Designing a minibinder against an Entamoeba tyrosine phosphatase domain protein

The target is a tyrosine-protein phosphatase domain-containing protein from Entamoeba, and the sequence used here may be just one domain of it. The site combines helical residues, including Ile30, Asn31, Met34, Ser36 and Tyr39, with loop residues, including Gln53, Glu56, Tyr57, Pro59 and Thr103.

Target sequence: MGNNQSVYYPILNEKNQVIKIEDYILLANINDVMNSKFYKTYNIGTIISCGYQKIEYLPVHVNYTHLNADCSSVVIFEKYINIISNFIKDNKRNEKSVVIVSTDKSFHISSLILGYFMKEYEYSFETALNSLESKGFFVQLTEKTTSFLKQLQTIWISSKDQLEPCLMNGLSYQEGAKRFSPVYMNRMC

Starting binder, 88 residues: GLSKETAEKLEEYMFEVFGALYKGKQTASKEDLKLLEKIRKGAKKVAKQPTLEGAREMIEVAEKLKDKKVREKLLNALKKIEKELEKN

Folding the sequences together gives this model.
């Protein structure tokens, strides 16, 4: 009986239920995706797999892309986040869901989901983490992916600060700060 | 050609075939990998154009697999496909 209970590590639990992170964003494991009932239960437009092994059979109406687990740089990691974001936007426009599934136990797909939240909602790393944990998800990160996420946070914050100095000086100090939710940035654990 | 009911059953069984191929590929010996690749190619053909001959060819290859667990899972799914296609 291990400490990796199914409720907290859905990607590591082969009996995981499909998890709705947000409207039109689902996490599932490979056993869910390779089950015909999955596609009758959910309105799936796109499957995004991450890992070393591709999925070889999907219904003809479902779009498929694969993100290789060999993610060696923050540049590649950011590309993956952008791919996920674009598919989510496209599928949401058609009221269809994007499913993200890991095909390799060692690939931590939740780091990509964190990156998506940080980019789409302009969340800090800690705010994105707290948002996912408040929904009942335990996010498992490696030192490598944590480093990538913090580098992206710094890049994305620097870009915003350069664009808003006059707004912070002239109109509202809090409008700049609200984009990164400072209250949530200090919520540790 | 095929009825809606038959097509839905075949899709279910094809998912079982590809699920077994997926798991078998992760643990297969070098010898079994060659057999699994033959079954994968045959399964893709049957998925596009179901034929009784295609199902039976995959069954013959699957019987040669050394991994008993993978062999039994594949044979179970493939024989369901064969039986469904024999109805037509």
């Amino acid at each position: 009986m291990g400490n990796n209970q199914s409720v907290y590590y859905p990607i590591l639990n082969e009996k995981n239920q499909v998890i709705k992170i947000e409207d039109y964003i689902l996490l599932a494991n490979i056993n869910d995706v390779m089950n015909s009932k999955f596609y009758k239960t959910y309105n799936i437009g796109t499957i995004i797999s991450c890992g070393y092994q591709k999925i070889e059979y999907l219904p003809v109406h479902v779009n498929y892309t694969h993100l290789n687990a060999d993610c060696s740089s923050v540049v590649i990691f950011e590309k993956y986040i952008n791919i996920i974001s674009n598919f989510i936007k496209d599928n949401k426009r058609n009221e269809k869901s994007v499913v993200i599934v890991s095909t390799d136990k060692s690939f931590h797909i939740s780091s990509l989901i964190l990156g998506y939240f940080m980019k789409e909602y302009e969340y800090s790393f800690e705010t994105a983490l707290n948002s996912l944990e408040s929904k009942g998800f335990f996010v498992q990160l490696t030192e490598k992916t944590t480093s990538f996420l913090k580098q992206l946070q710094t890049i994305w914050i620097s870009s915003k600060d350069q664009l808003e100095p006059c707004l912070m000086n002239g109109l509202s100090y809090q409008e700049g700060a609200k984009r990164f939710s400072p209250v949530y940035m200090n919520r540790m654990c | 050609g095929l009825s809606k009911e038959t097509a839905e059953k075949l899709e279910e069984y094809m998912f079982e075939v590809f699920g077994a191929l997926y798991k078998g590929k992760q643990t297969a010996s070098k010898e079994d990998l060659k057999l699994l690749e033959k079954i994968r190619k045959g399964a893709k053909k049957v998925a596009k154009q179901p034929t009784l001959e295609g199902a039976r060819e995959m069954i013959e290859v699957a019987e040669k697999l050394k991994d008993k667990k993978v062999r039994e899972k594949l044979l179970n799914a493939l024989k369901k496909i064969e039986k469904e296609l024999e109805k037509n």

The binder meets the site mainly through its first helix, with further contacts from its second. All structures and binding effects here are computed, and none has been checked by experiment. Each round makes one swap in the best design so far and is judged against that design.

1. Methionine goes in place of Phe15, a first-helix residue whose ring rests against the target's Met34, Asn35, Ser36, Tyr39, Tyr57 and Pro59. The predicted effect is positive, and Met15 is carried forward. It keeps all those neighbours except Asn35. The binder's Glu11 now reaches Tyr57 and Pro59 and hydrogen bonds to the Val60 backbone, while its Tyr22 loses contact with Gln53 and its Lys23 loses a hydrogen bond to Asn31. A flexible, greasy side chain may let the helix settle differently on this largely nonpolar patch.

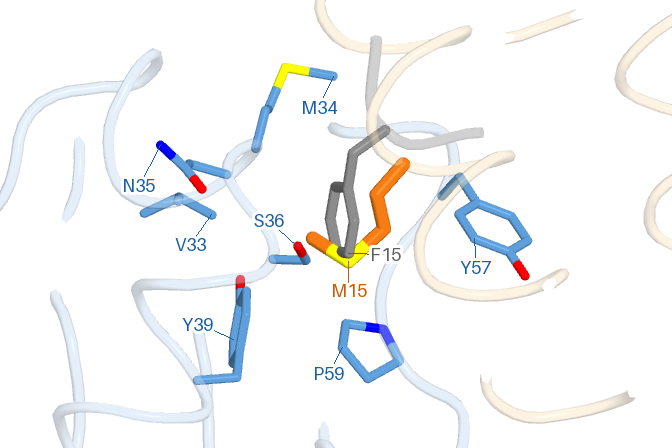
Methionine in place of binder Phe15 near target Met34, Tyr39, Tyr57 and Pro59, with the old side chain gray, the new one orange and target residues blue. The close-ups each come from a single predicted structure, whose polar contacts are dashed; a bond that most other predictions lack is treated as absent in the text.

2. Phenylalanine takes the place of Tyr22, also in the first helix, which lies against the target's Ile30 and Met34 and hydrogen bonds to the Thr103 backbone. The variant is predicted to bind much more weakly, so tyrosine stays. The new ring touches Ile30, Met34, Gln53, Ile55 and Thr103 but has no hydroxyl for that bond. Contacts shift elsewhere too: the binder's Arg40 loses its salt bridge to Glu56, and its Glu11 and Ala47 leave Tyr57 as Arg40 and Lys44 move onto it. In this design, the hydroxyl may help hold the whole binder in position.

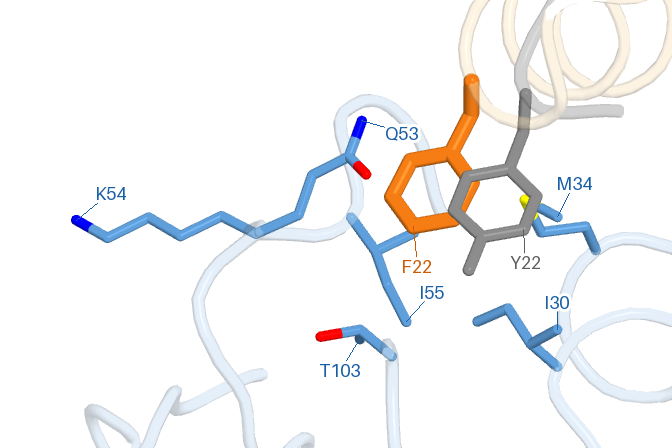
Phenylalanine in place of binder Tyr22, with target Ile30, Met34, Gln53, Ile55 and Thr103.

3. In the second helix, leucine goes in place of Lys44, which has lost its starting salt bridge to Glu56 and has no consistent partner on the target. Predicted binding is about the same, and the swap is not kept. Leu44 does lean on Glu56, but a nonpolar group probably gains little beside a carboxylate.

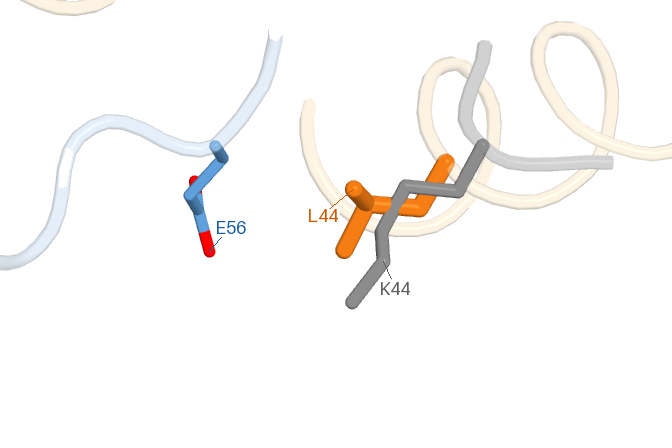
Leucine in place of binder Lys44, with target Glu56.

4. Alanine goes in place of Glu12, a first-helix residue that touches the target's Ser36 and forms a salt bridge with its Lys40. By the model, the variant is neither more nor less likely to bind, and Glu12 stays. Alanine only grazes Ser36, and the binder's Tyr22 trades contact with Met34 for Gln53. The lost salt bridge seems dispensable, as ion pairs often are when water competes for both partners.

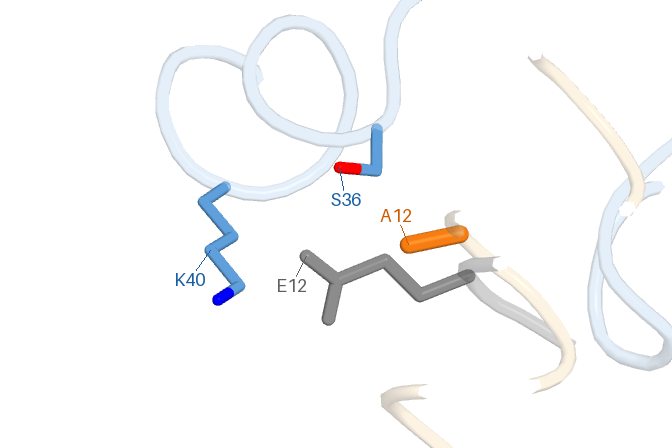
Alanine in place of binder Glu12, with target Ser36 and Lys40.

5. Histidine takes the place of Gly19, which sits in the first helix and only brushes the target's Met34. This is predicted to strengthen binding, and His19 joins Met15 in the best design so far. The imidazole lies against Asn31 and Met34 and hydrogen bonds to Asn31, while the binder's Lys44 regains its salt bridge to Glu56. Histidine likely fills space that glycine leaves empty, offering a ring face to the methionine and a polar edge to the amide. Replacing glycine may also steady the helix.

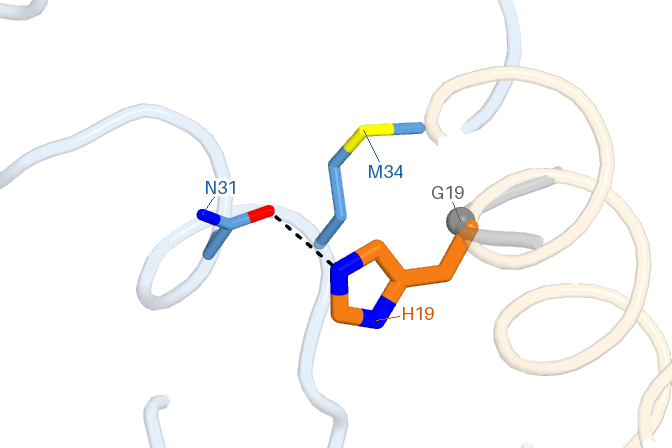
Histidine in place of binder Gly19, with target Asn31 and Met34.

6. Glutamate goes in place of Met15, which nestles among the target's Met34, Ser36, Tyr39, Tyr57 and Pro59. The variant is far less likely to bind, by the model, and methionine stays. No reliable bound arrangement emerges, so there are no new contacts to describe. Phenylalanine and methionine both fit here, which suggests that the trouble is burying a charge among mostly nonpolar groups with nothing to balance it.

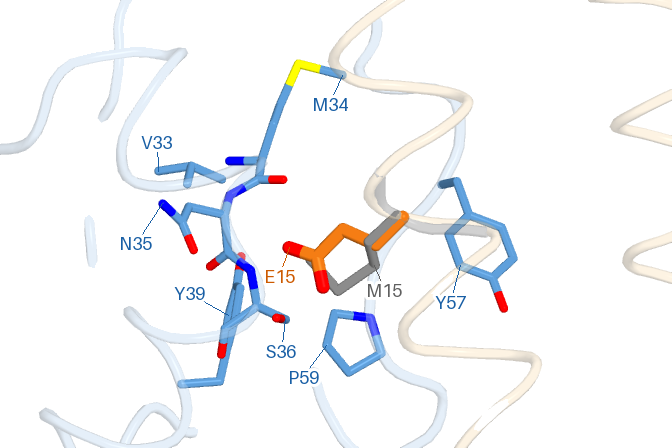
Glutamate in place of binder Met15, laid onto the earlier design's pose, with target Met34, Ser36, Tyr39, Tyr57 and Pro59.

7. Isoleucine goes in place of Glu11, the first-helix residue that runs along the target's Tyr57 and Pro59 and hydrogen bonds to the Val60 backbone. The predicted effect is negative, so Glu11 remains. Isoleucine makes only glancing contact with Tyr57. It cannot form the hydrogen bond, and its shorter, branched side chain probably lacks the reach to follow this loop.

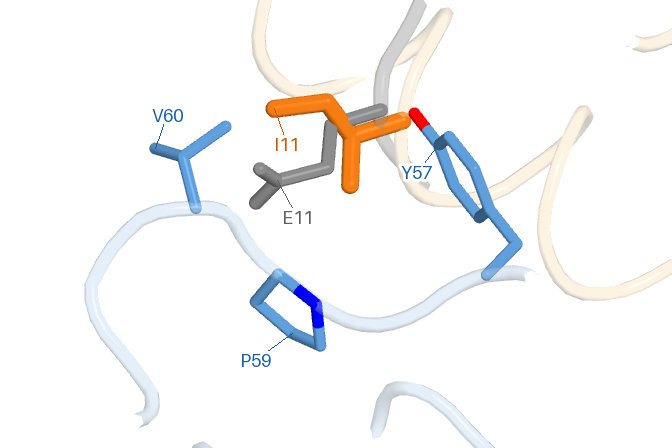
Isoleucine in place of binder Glu11, with target Tyr57, Pro59 and Val60.

8. Serine takes the place of Ala47, a second-helix residue that sits against the target's Tyr57. Predicted binding hardly moves, and alanine is retained. Serine keeps the Tyr57 contact, presumably because it is nearly as small. The salt bridge from the binder's Lys44 to Glu56 disappears with no evident cost.

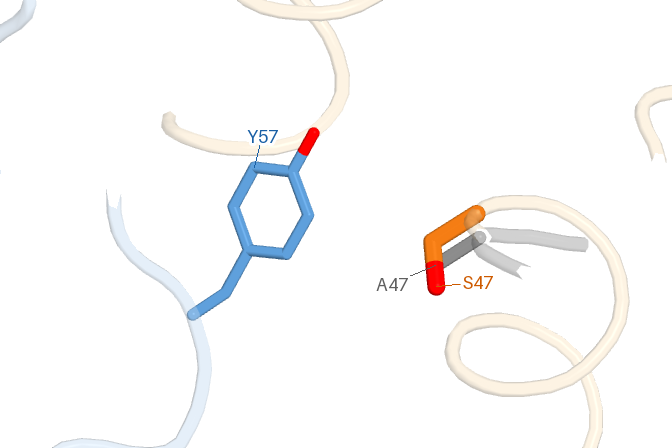
Serine in place of binder Ala47, with target Tyr57.

9. Lysine goes in place of the same Ala47, beside the target's Tyr57. This swap is predicted to weaken binding and is dropped. Lysine still touches Tyr57, so the contacts alone do not explain the loss. Since alanine and serine do equally well, a long, charged side chain may be awkward to fit this close to the ring.

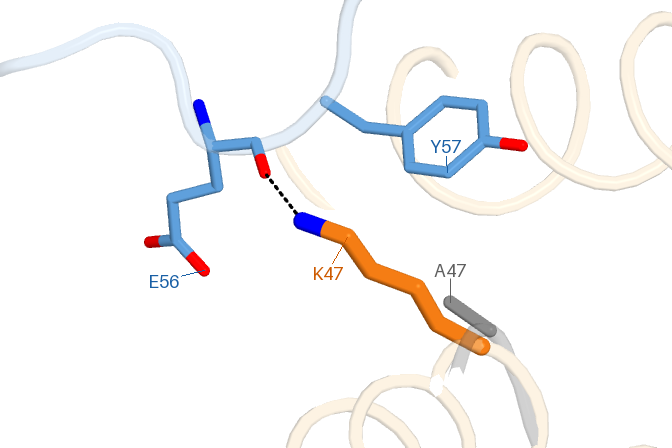
Lysine in place of binder Ala47, with target Glu56 and Tyr57.

10. Isoleucine goes in place of Phe18, whose ring extends from the first helix to the target's Glu56 and Tyr57. The predicted effect is strongly negative, and Phe18 stays. Isoleucine touches the same residues, so the explanation is not a lost partner. A broad, flat ring may cover this loop in a way that a smaller, branched side chain cannot, even though both are hydrophobic.

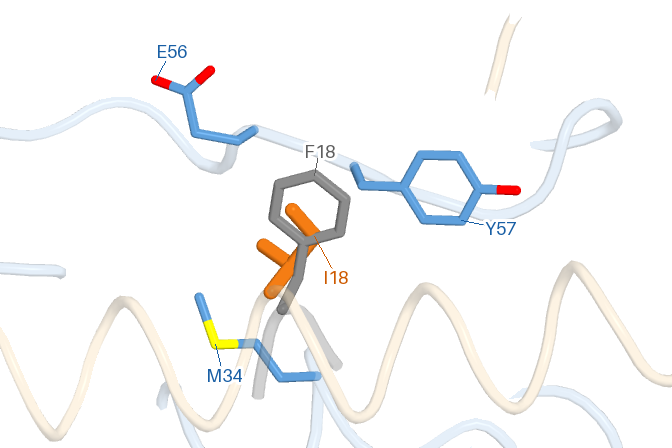
Isoleucine in place of binder Phe18, with target Met34, Glu56 and Tyr57.

11. Leucine takes the place of Lys25, which only skims the target's Gln53. The model sees essentially no change in binding, and the swap is set aside. Leucine finds no lasting contact with the target, so its added hydrophobicity apparently has nothing to work against.

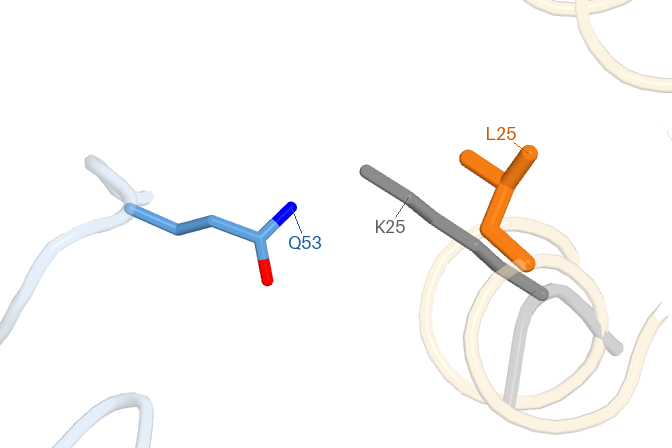
Leucine in place of binder Lys25, with target Gln53.

12. Tyrosine goes in place of Met14, a first-helix neighbour of the target's Tyr57. The variant is predicted to bind about as tightly as before, and Met14 stays. The new ring also rests on Tyr57 and picks up no other partner. Either side chain seems able to supply the nonpolar surface used here.

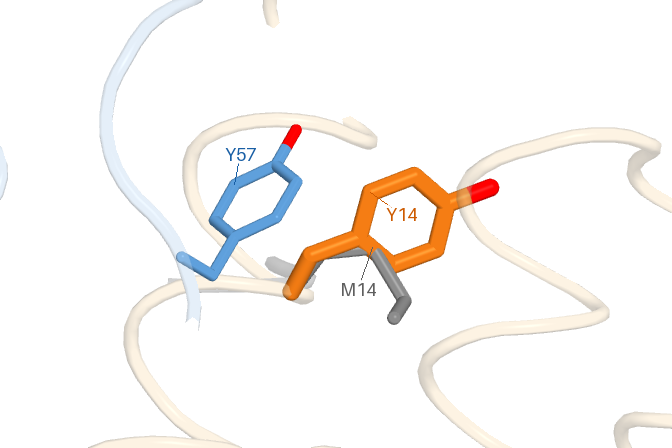
Tyrosine in place of binder Met14, with target Tyr57.

13. Asparagine goes in place of Lys25, again at the faint contact with the target's Gln53. The predicted effect is neutral, and lysine remains. Asparagine, too, only skims Gln53. With charged, nonpolar and neutral polar side chains all faring alike, this position probably lies outside the working interface.

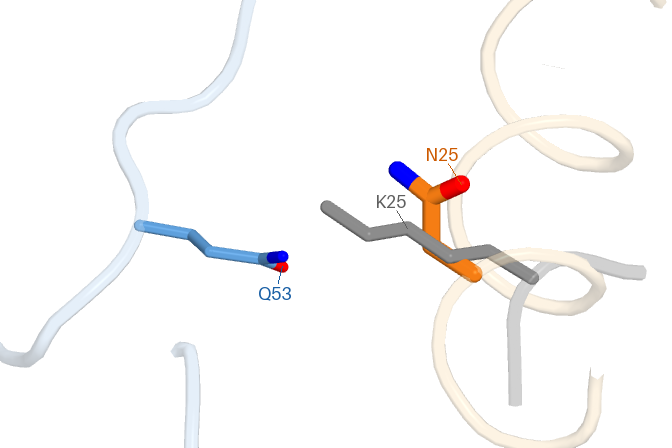
Asparagine in place of binder Lys25, with target Gln53.

14. Phenylalanine goes in place of Tyr22 once more, now with His19 present. In this design the tyrosine touches the target's Ile30 and Met34 but has no hydrogen bond to Thr103. The variant is predicted to bind more tightly, and Phe22 is carried forward. It contacts Ile30, Met34, Gln53 and Thr103 and makes a backbone hydrogen bond with Gln53. The binder's Lys23 and Gln26 hydrogen bond to Asn31 and Gln53 respectively, and its Lys44 rests against Glu56. His19, one helical turn away, is the only sequence difference from round 2. It may reposition the ring so that the hydroxyl has no partner, and removing that unpaired group would then allow a closer fit.

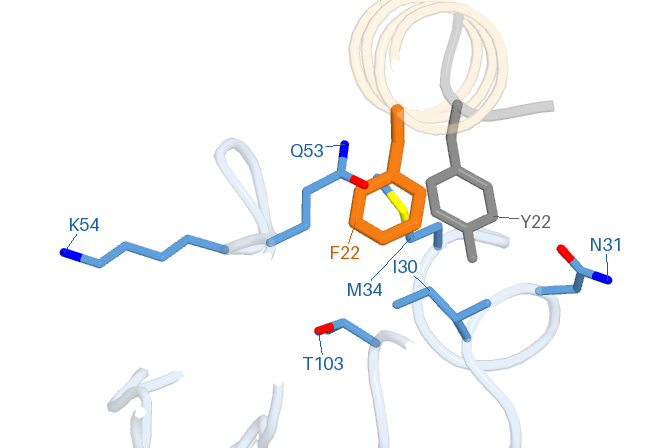
Phenylalanine in place of binder Tyr22, with target Ile30, Asn31, Met34, Gln53 and Thr103.

15. Serine takes the place of Phe22, which lies among the target's Ile30, Met34, Gln53 and Thr103 and has a backbone hydrogen bond with Gln53. Binding is predicted to weaken sharply, so phenylalanine stays. Serine holds no consistent contact, and the binder also loses the Gln26 bond to Gln53 and the Lys44 packing against Glu56. The ring's bulk likely anchors this end of the helix, and a small hydroxyl-bearing residue cannot stand in for it.

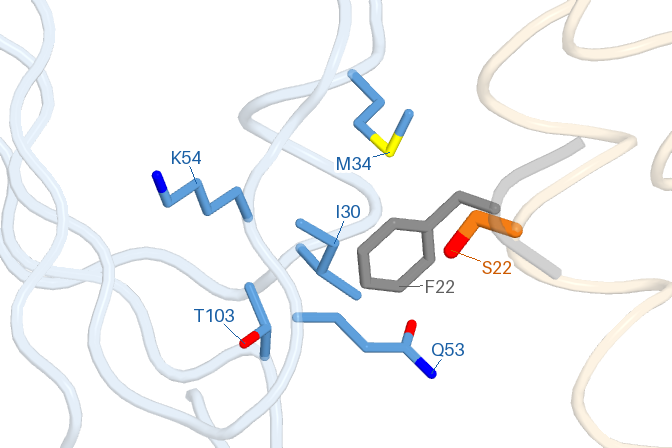
Serine in place of binder Phe22, with target Ile30, Met34, Gln53 and Thr103.

The best design overall comes from round 14 and carries Met15, His19 and Phe22. By the model, it is far more likely to bind than the starting design, and its interface is predicted with confidence.

Final sequence: GLSKETAEKLEEYMMEVFHALFKGKQTASKEDLKLLEKIRKGAKKVAKQPTLEGAREMIEVAEKLKDKKVREKLLNALKKIEKELEKN

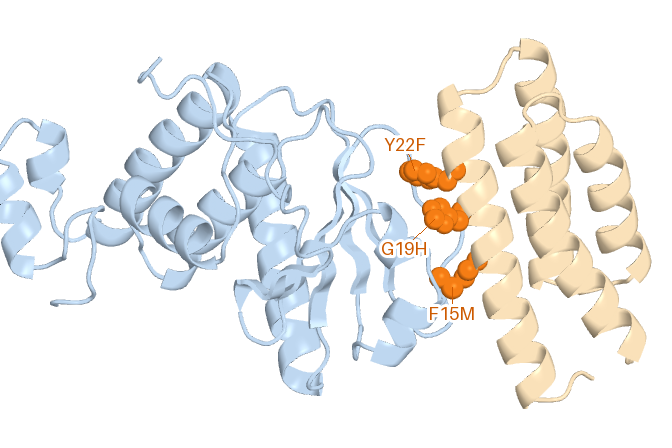
The whole final complex, with the target pale blue, the binder pale orange and the side chains that differ from the start shown as orange spheres.

For this target, the predictions favor an interface carried by binder positions 11, 15, 18, 19 and 22, along one face of the first helix. Position 15 wants a flexible nonpolar side chain, with methionine preferred to phenylalanine, and position 18 wants its aromatic ring against the target's Glu56 and Tyr57. Glutamate at 11 reaches the Val60 backbone, and histidine at 19 pairs with Asn31. Position 22 needs a ring beside Ile30 and Met34, and the choice depends on its neighbour: tyrosine with Gly19, phenylalanine with His19. Binder positions 12, 14, 25 and 44 tolerate the swaps tried, while 47 is best kept small. The swaps to avoid are glutamate at 15, isoleucine at 11 or 18, serine at 22 and lysine at 47.